User: The target is FAD assembly factor SdhE from Granulosicoccus: MNVEAEKLSKLRWRCRRGMRELDQAMRAYLDDHYVAASADEQALFEELQDLQDPDLFKLISGKAKEARYQIILDKMSFTLASRT

The starting antibody Fv, with each chain (H: and L:) numbered sequentially, is: VH: EVKLHQSGAELVNPGASVKISCKAPGYDVNDQFFEWVKQRPGHGLEWIGEIIRQFGYINYNEKFKDKATFTADTSSNTAYMQLSSLTSDDSAVYYCAKWIYAYWGQGTTVTVSS VL: DIELTQSPSSMYASLGERVTITCKASQDIGGNLNWFQQKPGKSPKTLIYHANKLKDGVPSRFSGSGSGQDYSLIISSLEFEDMGIYYCLQGSITHDTFGGGTKLELK

Predicted starting complex, target first:
């Protein structure tokens, strides 16, 4: 397995947070946006994976907003909005 | 229409406690956070805090950390807020809200007698 | 903690007028500003989320603007049903804060 495939596999594993909404949002971004994103945006997604689950849930659900993450969260918000 | 149903009005003595319930058909008390909000006449809305039971997460406004206690009961699918050591300043309408304030309870009026 | 200051605290306006209500935050909140309407005898309801996004089902005469510390709710042409109290709210990871409210009354 090459270095890029190994990295994507690790990122995909870290999308498993144990809450359906978090898992879906994280996987959707990784599948649909991550590879085409800039290196800066990719680094921000990796920072999001390091947040504690309640904080991540607040950002992904739109309860809280953080300007530096918002480019990524907006792409996740579209996915989450369909369930209301 | 989804609505949250709160327990009825309370008239209580100073120093007592009350427990307000919040329930909605068709939702799971574990899946999303609940917000609790206080509204006194002439004082607008105040955020009391929030709970996400699935994560064991409770976050109180510092102003209310010694006043309010949040719980949730999975078997009855009900969220609760207990208010302790009641004073006249606690007389208010209390709301629960869910899904980032998309759904609100009808409010529970608490009146602390003088 | 983040504080929100709404202005004005109350106002009168005529049907068809443009109404602007402001909310100032004590620090940069990055556009995490929501607007609620509370009609007499009812629970609040969301109008605008994230500064400028209109919630589904809210009339298009409502809009929001602003960034940083300064935000506005705008009603482009006031209707009779718009009477009530308007609140701003910020939601951070650590806490929510409501503004003091603006009572809107028809002339």
């Amino acid at each position: 397995m090459n270095v890029e495939a190994e990295k994507l596999s690790k990122l995909r594993w870290r999308c498993r947070r144990g809450m359906r909404e978090l898992d879906q949002a994280m996987r959707a971004y990784l599948d649909d946006h991550y590879v085409a994103a800039s290196a800066d945006e990719q680094a921000l997604f990796e920072e999001l994976q390091d947040l504690q689950d309640p904080d991540l849930f607040k950002l992904i659900s739109g309860k809280a907003k953080e300007a530096r993450y918002q480019i990524i969260l907006d792409k996740m918000s579209f996915t989450l909005a369909s369930r209301t | 229409e989804v609505k949250l149903h709160q327990s009825g009005a309370e008239l209580v003595n100073p120093g007592a406690s009350v427990k307000i319930s919040c329930k909605a058909p068709g939702y799971d008390v574990n899946d999303q956070f609940f917000e609790w909000v206080k509204q006194r006449p002439g004082h607008g809305l105040e955020w009391i805090g929030e709970i996400i039971r699935q994560f064991g997460y409770i976050n109180y406004n510092e102003k209310f950390k010694d006043k309010a206690t949040f719980t949730a009961d999975t078997s009855s699918n009900t969220a609760y807020m207990q208010l302790s050591s009641l004073t006249s300043d606690d007389s208010a309408v209390y709301y629960c809200a869910k899904w980032i304030y998309a759904y609100w309870g009808q409010g529970t009026t608490v009146t602390v007698s003088s | 903690d983040i504080e929100l200051t709404q202005s004005p605290s109350s106002m009168y306006a005529s049907l068809g007028e443009r109404v602007t209500i402001t909310c100032k935050a004590s620090q940069d909140i990055g556009g995490n500003l929501n607007w609620f309407q509370q009609k007499p005898g009812k629970s609040p309801k969301t109008l605008i989320y994230h500064a400028n996004k209109l919630k589904d089902g809210v009339p298009s005469r409502f809009s929001g603007s602003g960034s940083g510390q300064d935000y506005s709710l705008i009603i482009s042409s006031l209707e009779f049903e718009d009477m009530g109290i308007y609140y701003c709210l910020q939601g951070s990871i650590t806490h929510d804060t409501f503004g003091g409210g603006t009572k809107l009354e028809l002339k």

Reply: All structures and binding effects here are predictions, not measurements.

User: What about aspartate in place of H:Phe55 and threonine in place of L:Asp96?

Reply: H:Phe55 rests against the target's Met19, Asp53, Pro54 and Phe57 (target residues carry no prefix), while L:Asp96 forms a salt bridge with Lys63. This design is predicted to bind far more weakly. No reliable pose emerges; losing nonpolar cover, a charge pair or both could be responsible.

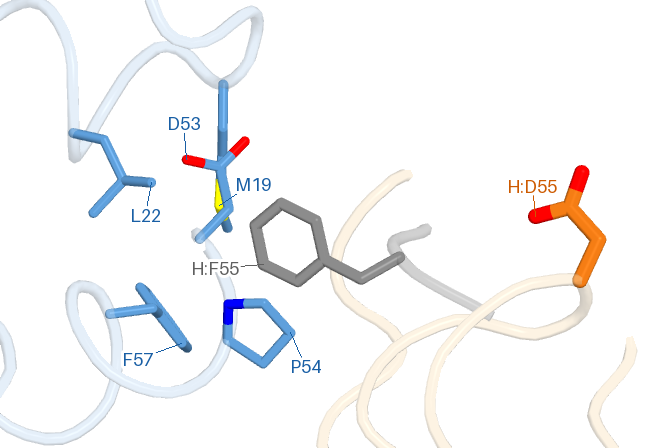
Aspartate in place of H:Phe55, overlaid on the earlier pose near Met19, Pro54 and Phe57, with the old side chain gray, the new orange and the target blue. Only one of the repeated predictions is pictured each time, with dashes for its possible hydrogen bonds; the description keeps to bonds found in a majority of the models.

User: And phenylalanine in place of L:His50, with histidine in place of L:Asp96?

Reply: L:His50 hydrogen-bonds to Gly62's backbone and contacts Lys65; L:Asp96 pairs with Lys63. The predicted loss is large. The pose is uncertain, but phenylalanine cannot make that hydrogen bond and histidine lacks the negative charge, so either may contribute.

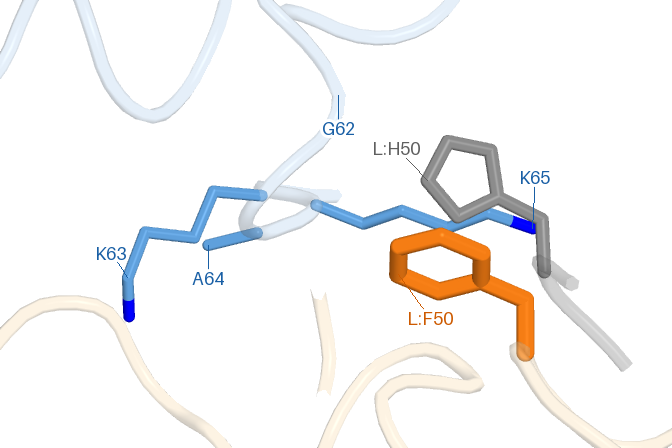
Phenylalanine in place of L:His50, near Gly62 and Lys65.

User: What about serine in place of H:Gln54 and tyrosine in place of L:Gly31?

Reply: H:Gln54 grazes Gly18 and Met19, and L:Gly31 grazes Lys65. The design is predicted to bind more weakly. Serine makes no lasting contact, tyrosine only brushes Lys65, and L:Ile93 leaves Glu66. These small changes do not clearly explain the loss.

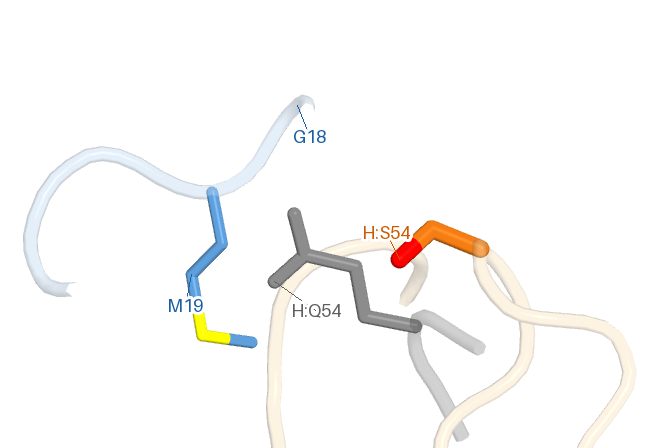
Serine in place of H:Gln54, near Gly18 and Met19.

User: Asparagine in place of L:Gly91 and glutamate in place of L:Ile93?

Reply: L:Gly91 skims Lys63, Ala64 and Lys65. L:Ile93 lies against Asp55, Leu59 and Glu66, its backbone hydrogen-bonded to Lys58. A large predicted loss follows, with no dependable pose. Glutamate may repel the nearby acids, or asparagine may crowd the space glycine leaves.

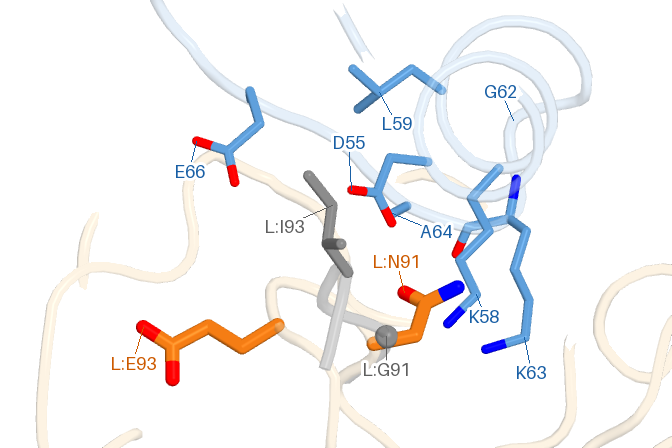
Glutamate in place of L:Ile93 and asparagine in place of L:Gly91, overlaid on the earlier pose near Asp55, Leu59 and Lys63.

User: How does leucine in place of H:Phe33 fare?

Reply: H:Phe33, in CDR-H1, contacts Phe57 and Lys63. This design is predicted to bind more tightly and becomes the best design so far. Leucine keeps both contacts, H:Ile52 reaches Pro54, and L:Asn32 hydrogen-bonds to Lys65's backbone, though some packing elsewhere goes. A smaller nonpolar side chain may let neighboring loops settle.

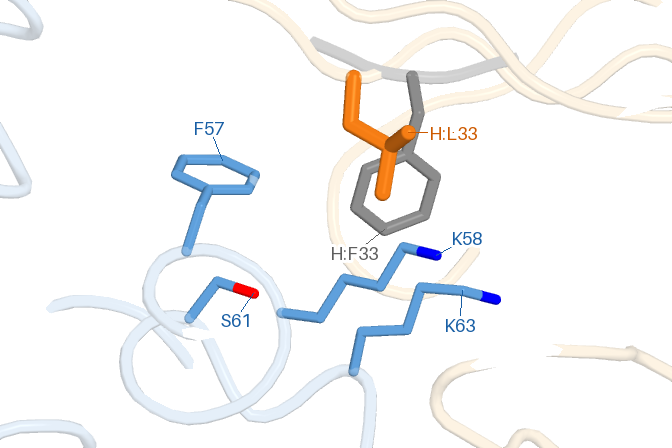
Leucine in place of H:Phe33, near Phe57 and Lys63.

User: Asparagine in place of H:Asp31, with proline in place of H:Ala102?

Reply: H:Asp31 brushes Gly18, Met19 and Arg20; H:Ala102 has no stable contact. The pair brings a predicted gain, and both swaps carry forward. The pose shifts: asparagine meets Met19 and Leu80 and hydrogen-bonds to Glu21, while Lys63 trades salt bridges with H:Glu35 and H:Glu50 for contact with H:Trp99. A neutral amide probably suits acidic Glu21 better, although proline, still off the target, might help by stiffening CDR-H3.

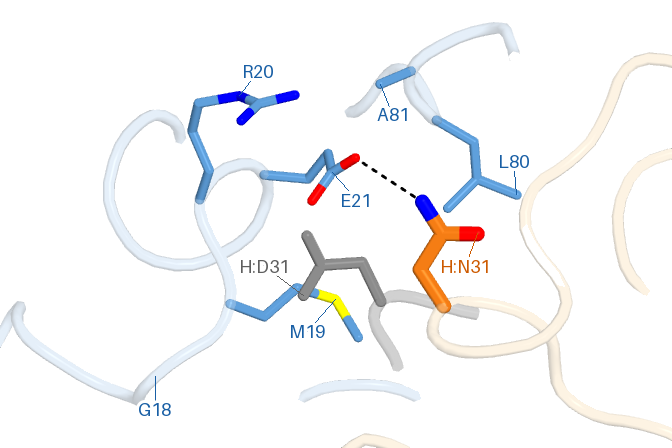
Asparagine in place of H:Asp31, near Met19, Glu21 and Leu80.

User: What about leucine in place of H:Trp99 and arginine in place of L:Ile93?

Reply: H:Trp99 leans on Lys63; L:Ile93 engages Asp55, Lys58 and Leu59. Predicted binding is about the same, so neither swap is kept. Leucine loses touch with the target and arginine merely grazes Lys58, but H:Glu35 regains its bridge to Lys63, perhaps compensating.

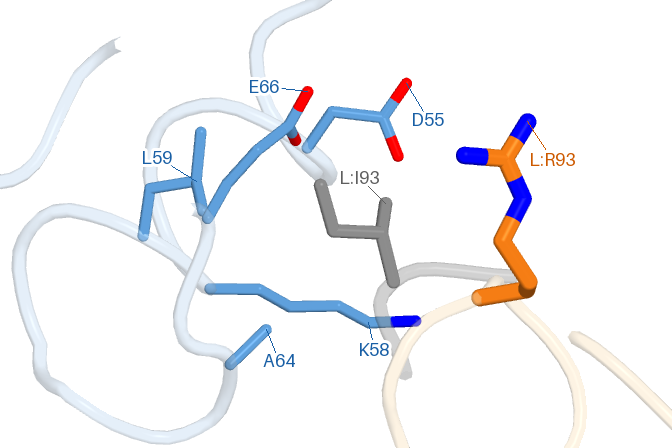
Arginine in place of L:Ile93, near Asp55, Lys58 and Leu59.

User: Valine in place of H:Gln54 and leucine in place of H:Phe55?

Reply: In CDR-H2, H:Gln54 now hydrogen-bonds to Gly18's backbone and contacts Met19, while H:Phe55 covers Met19, Leu22, Asp53, Pro54 and Phe57. Tighter binding is predicted, making this the best design so far. Valine holds Met19, leucine meets Gly18, Met19, Asp53 and Pro54, and H:Asn31 exchanges its Met19 contact for a hydrogen bond to Ala81's backbone. Compact nonpolar residues may fit this patch better, though neither swap can be credited alone.

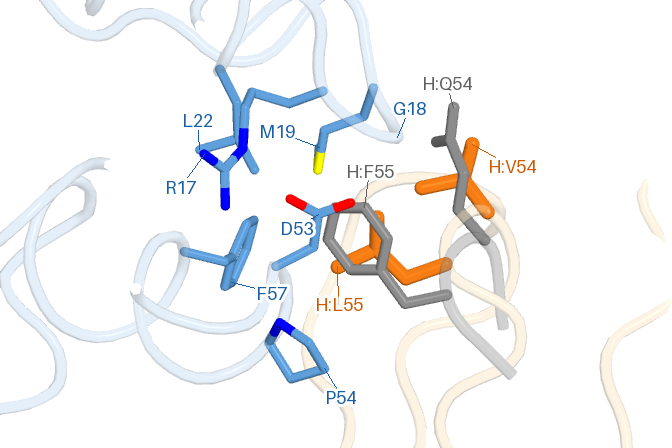
Leucine in place of H:Phe55 and valine in place of H:Gln54, near Gly18, Met19 and Pro54.

User: And threonine in place of L:Gly30, with leucine in place of L:Ile93?

Reply: L:Gly30 skims Lys65; L:Ile93 still engages Asp55, Lys58 and Leu59. The prediction hardly moves, and neither is kept. Threonine reaches Ala67, and leucine retains isoleucine's partners while adding Ala64. L:Asn32 loses its hydrogen bond to Lys65, possibly offsetting the extra packing.

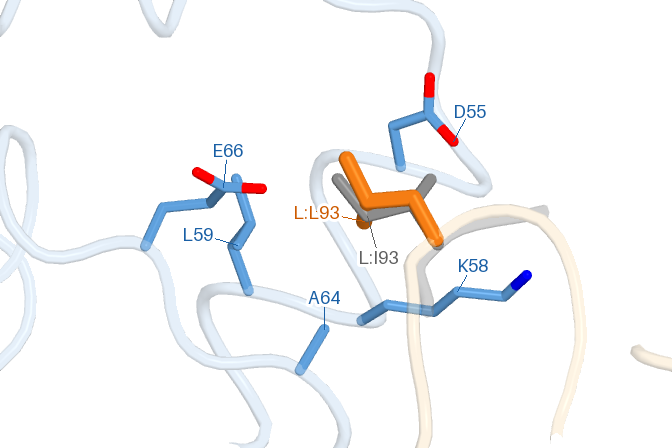
Leucine in place of L:Ile93, near Asp55, Leu59 and Ala64.

User: What if threonine in place of L:Gly30 comes with glutamate in place of L:Lys55?

Reply: L:Gly30 only brushes Lys65, and L:Lys55 has no lasting target contact. Predicted binding stays level, leaving the best design so far unchanged. Neither new residue engages further, which probably explains the indifference, although framework residue H:Asn77 lets go of Arg83.

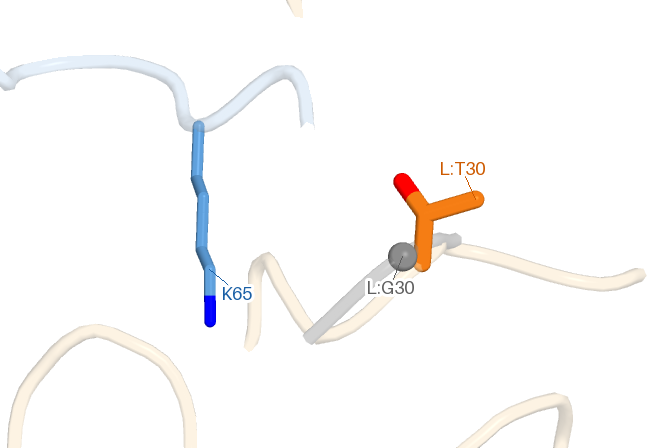
Threonine in place of L:Gly30, near Lys65.

User: Alanine in place of H:Tyr27 and glutamine in place of H:Leu55?

Reply: H:Tyr27 grazes Arg83; H:Leu55 covers Gly18, Met19, Asp53 and Pro54. This design is predicted to bind much more weakly. Glutamine hydrogen-bonds to Asp53's backbone but leaves Gly18 and Met19, alanine sits clear of the target, and H:Asn31 loses its bonds to Glu21 and Ala81. Glutamine may be too polar here, or removing tyrosine may unsettle CDR-H1.

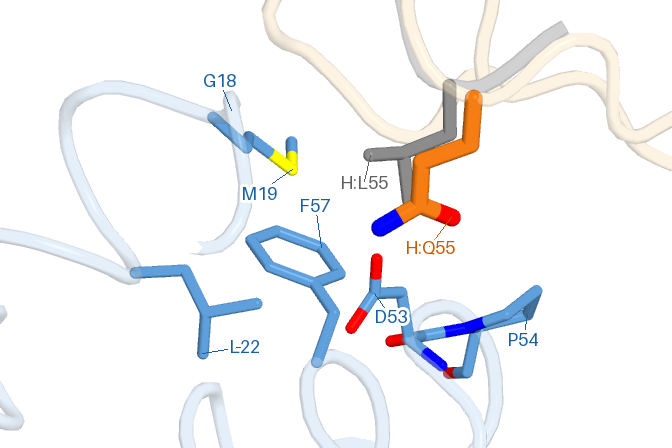
Glutamine in place of H:Leu55, near Met19, Asp53 and Pro54.

User: How about serine in place of H:Asn31 and glycine in place of H:Trp99?

Reply: H:Asn31 engages Glu21, Leu80 and Ala81, and H:Trp99 rests on Lys63. No appreciable change is predicted, and neither carries forward. Both smaller residues make only glancing contact. H:Glu35 again pairs with Lys63, but the contacts do not fully explain this tolerance.

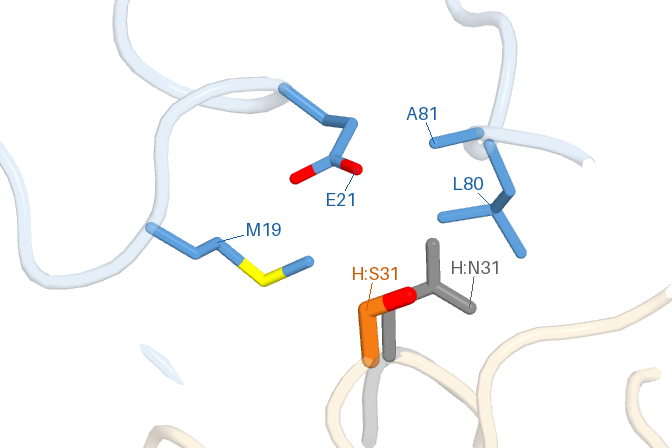
Serine in place of H:Asn31, near Glu21, Leu80 and Ala81.

User: Serine in place of H:Gly26, with arginine in place of L:Asn32?

Reply: H:Gly26 skims Ser82 and Arg83. L:Asn32, in CDR-L1, sits against Ala64 and Lys65, hydrogen-bonding to the latter's backbone. The result is a large predicted loss. Arginine keeps the packing without the bond, serine has no stable contact, and bonds from H:Asn31 to Ala81 and L:Ser92 to Lys63 disappear. Positive charge may suit this lysine-rich loop poorly, or serine may distort CDR-H1.

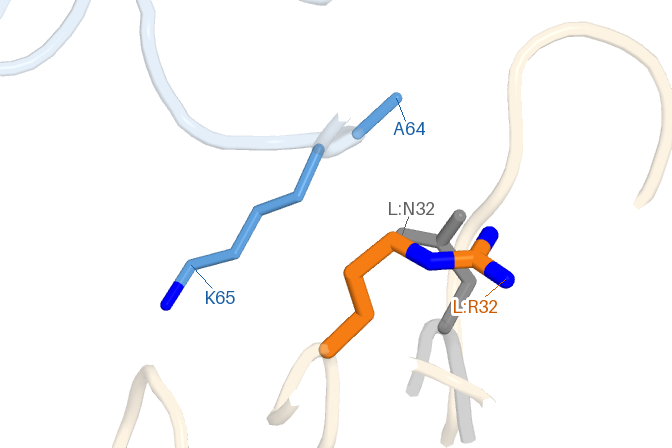
Arginine in place of L:Asn32, near Ala64 and Lys65.

User: Asparagine in place of H:Tyr57 and threonine in place of L:Asn32?

Reply: H:Tyr57 lies along Pro54 and Lys58, hydrogen-bonding to the lysine; L:Asn32 holds Ala64 and Lys65. Weaker binding is predicted. The new asparagine retains only Pro54 and threonine only Lys65, so reduced coverage at either site may be the cause.

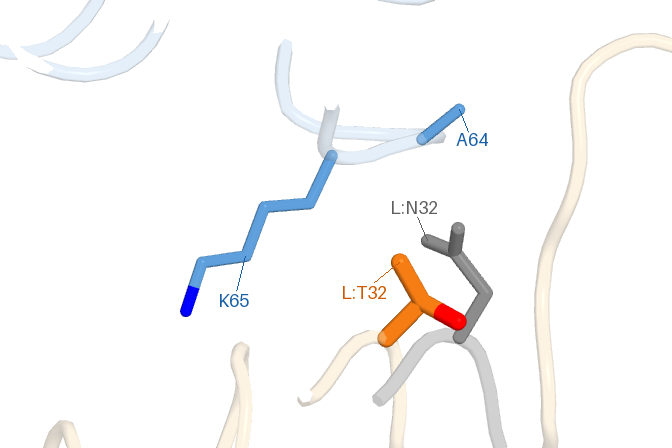
Threonine in place of L:Asn32, near Ala64 and Lys65.

User: What about glutamine in place of L:Asn32 alone?

Reply: The asparagine contacts Ala64 and bonds to Lys65's backbone. This design is predicted to bind about as tightly and is not kept. Glutamine preserves the packing but drops the bond, suggesting that bond is dispensable, though H:Glu35's returning bridge to Lys63 may compensate.

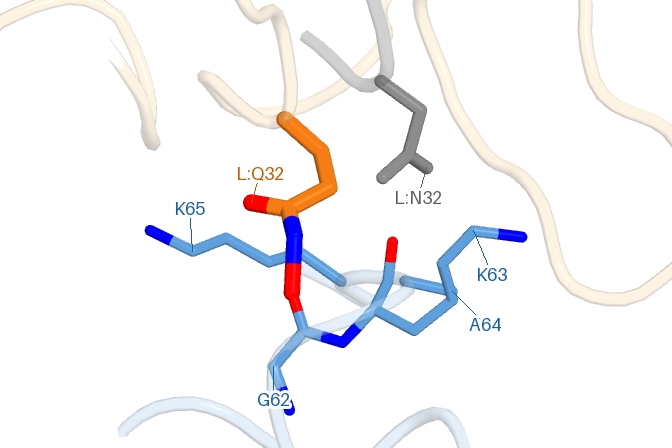
Glutamine in place of L:Asn32, near Ala64 and Lys65.

User: Which design is best overall?

Reply: The one carrying H:Asn31, H:Leu33, H:Val54, H:Leu55 and H:Pro102, predicted to bind far more tightly than the start: VH: EVKLHQSGAELVNPGASVKISCKAPGYDVNNQLFEWVKQRPGHGLEWIGEIIRVLGYINYNEKFKDKATFTADTSSNTAYMQLSSLTSDDSAVYYCAKWIYPYWGQGTTVTVSS VL: DIELTQSPSSMYASLGERVTITCKASQDIGGNLNWFQQKPGKSPKTLIYHANKLKDGVPSRFSGSGSGQDYSLIISSLEFEDMGIYYCLQGSITHDTFGGGTKLELK

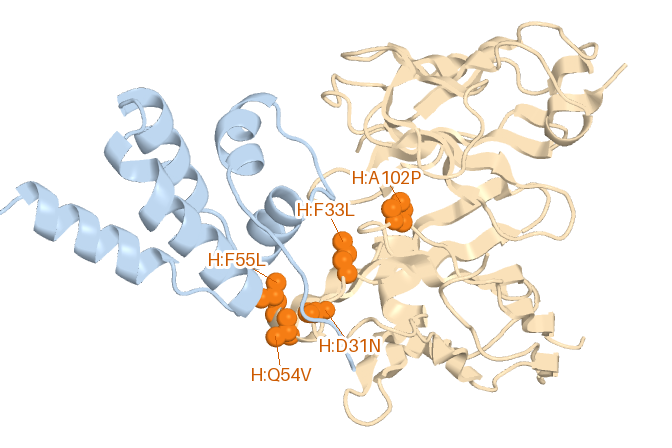
The final complex, with the target pale blue, the binder pale orange and side chains that differ from the start as orange spheres.

User: What does this target want from a binder?

Reply: The predictions favor compact nonpolar residues at H:33, against Phe57 and Lys63, and at H:54 and H:55, around Met19. They favor a neutral polar residue at H:31, near Glu21. The target's lysines pair with acids, H:Glu50 with Lys58 and L:Asp96 with Lys63, supported by hydrogen-bonding rings at H:Tyr57 and L:His50 and an amide at L:32. Positions H:99 and L:30 appear tolerant, and L:93 accepts leucine or arginine.

Though drawn from paired swaps, the predictions argue against polar residues at H:55, glutamate at L:93, arginine at L:32, shortening H:Tyr57 and removing the acid at L:96.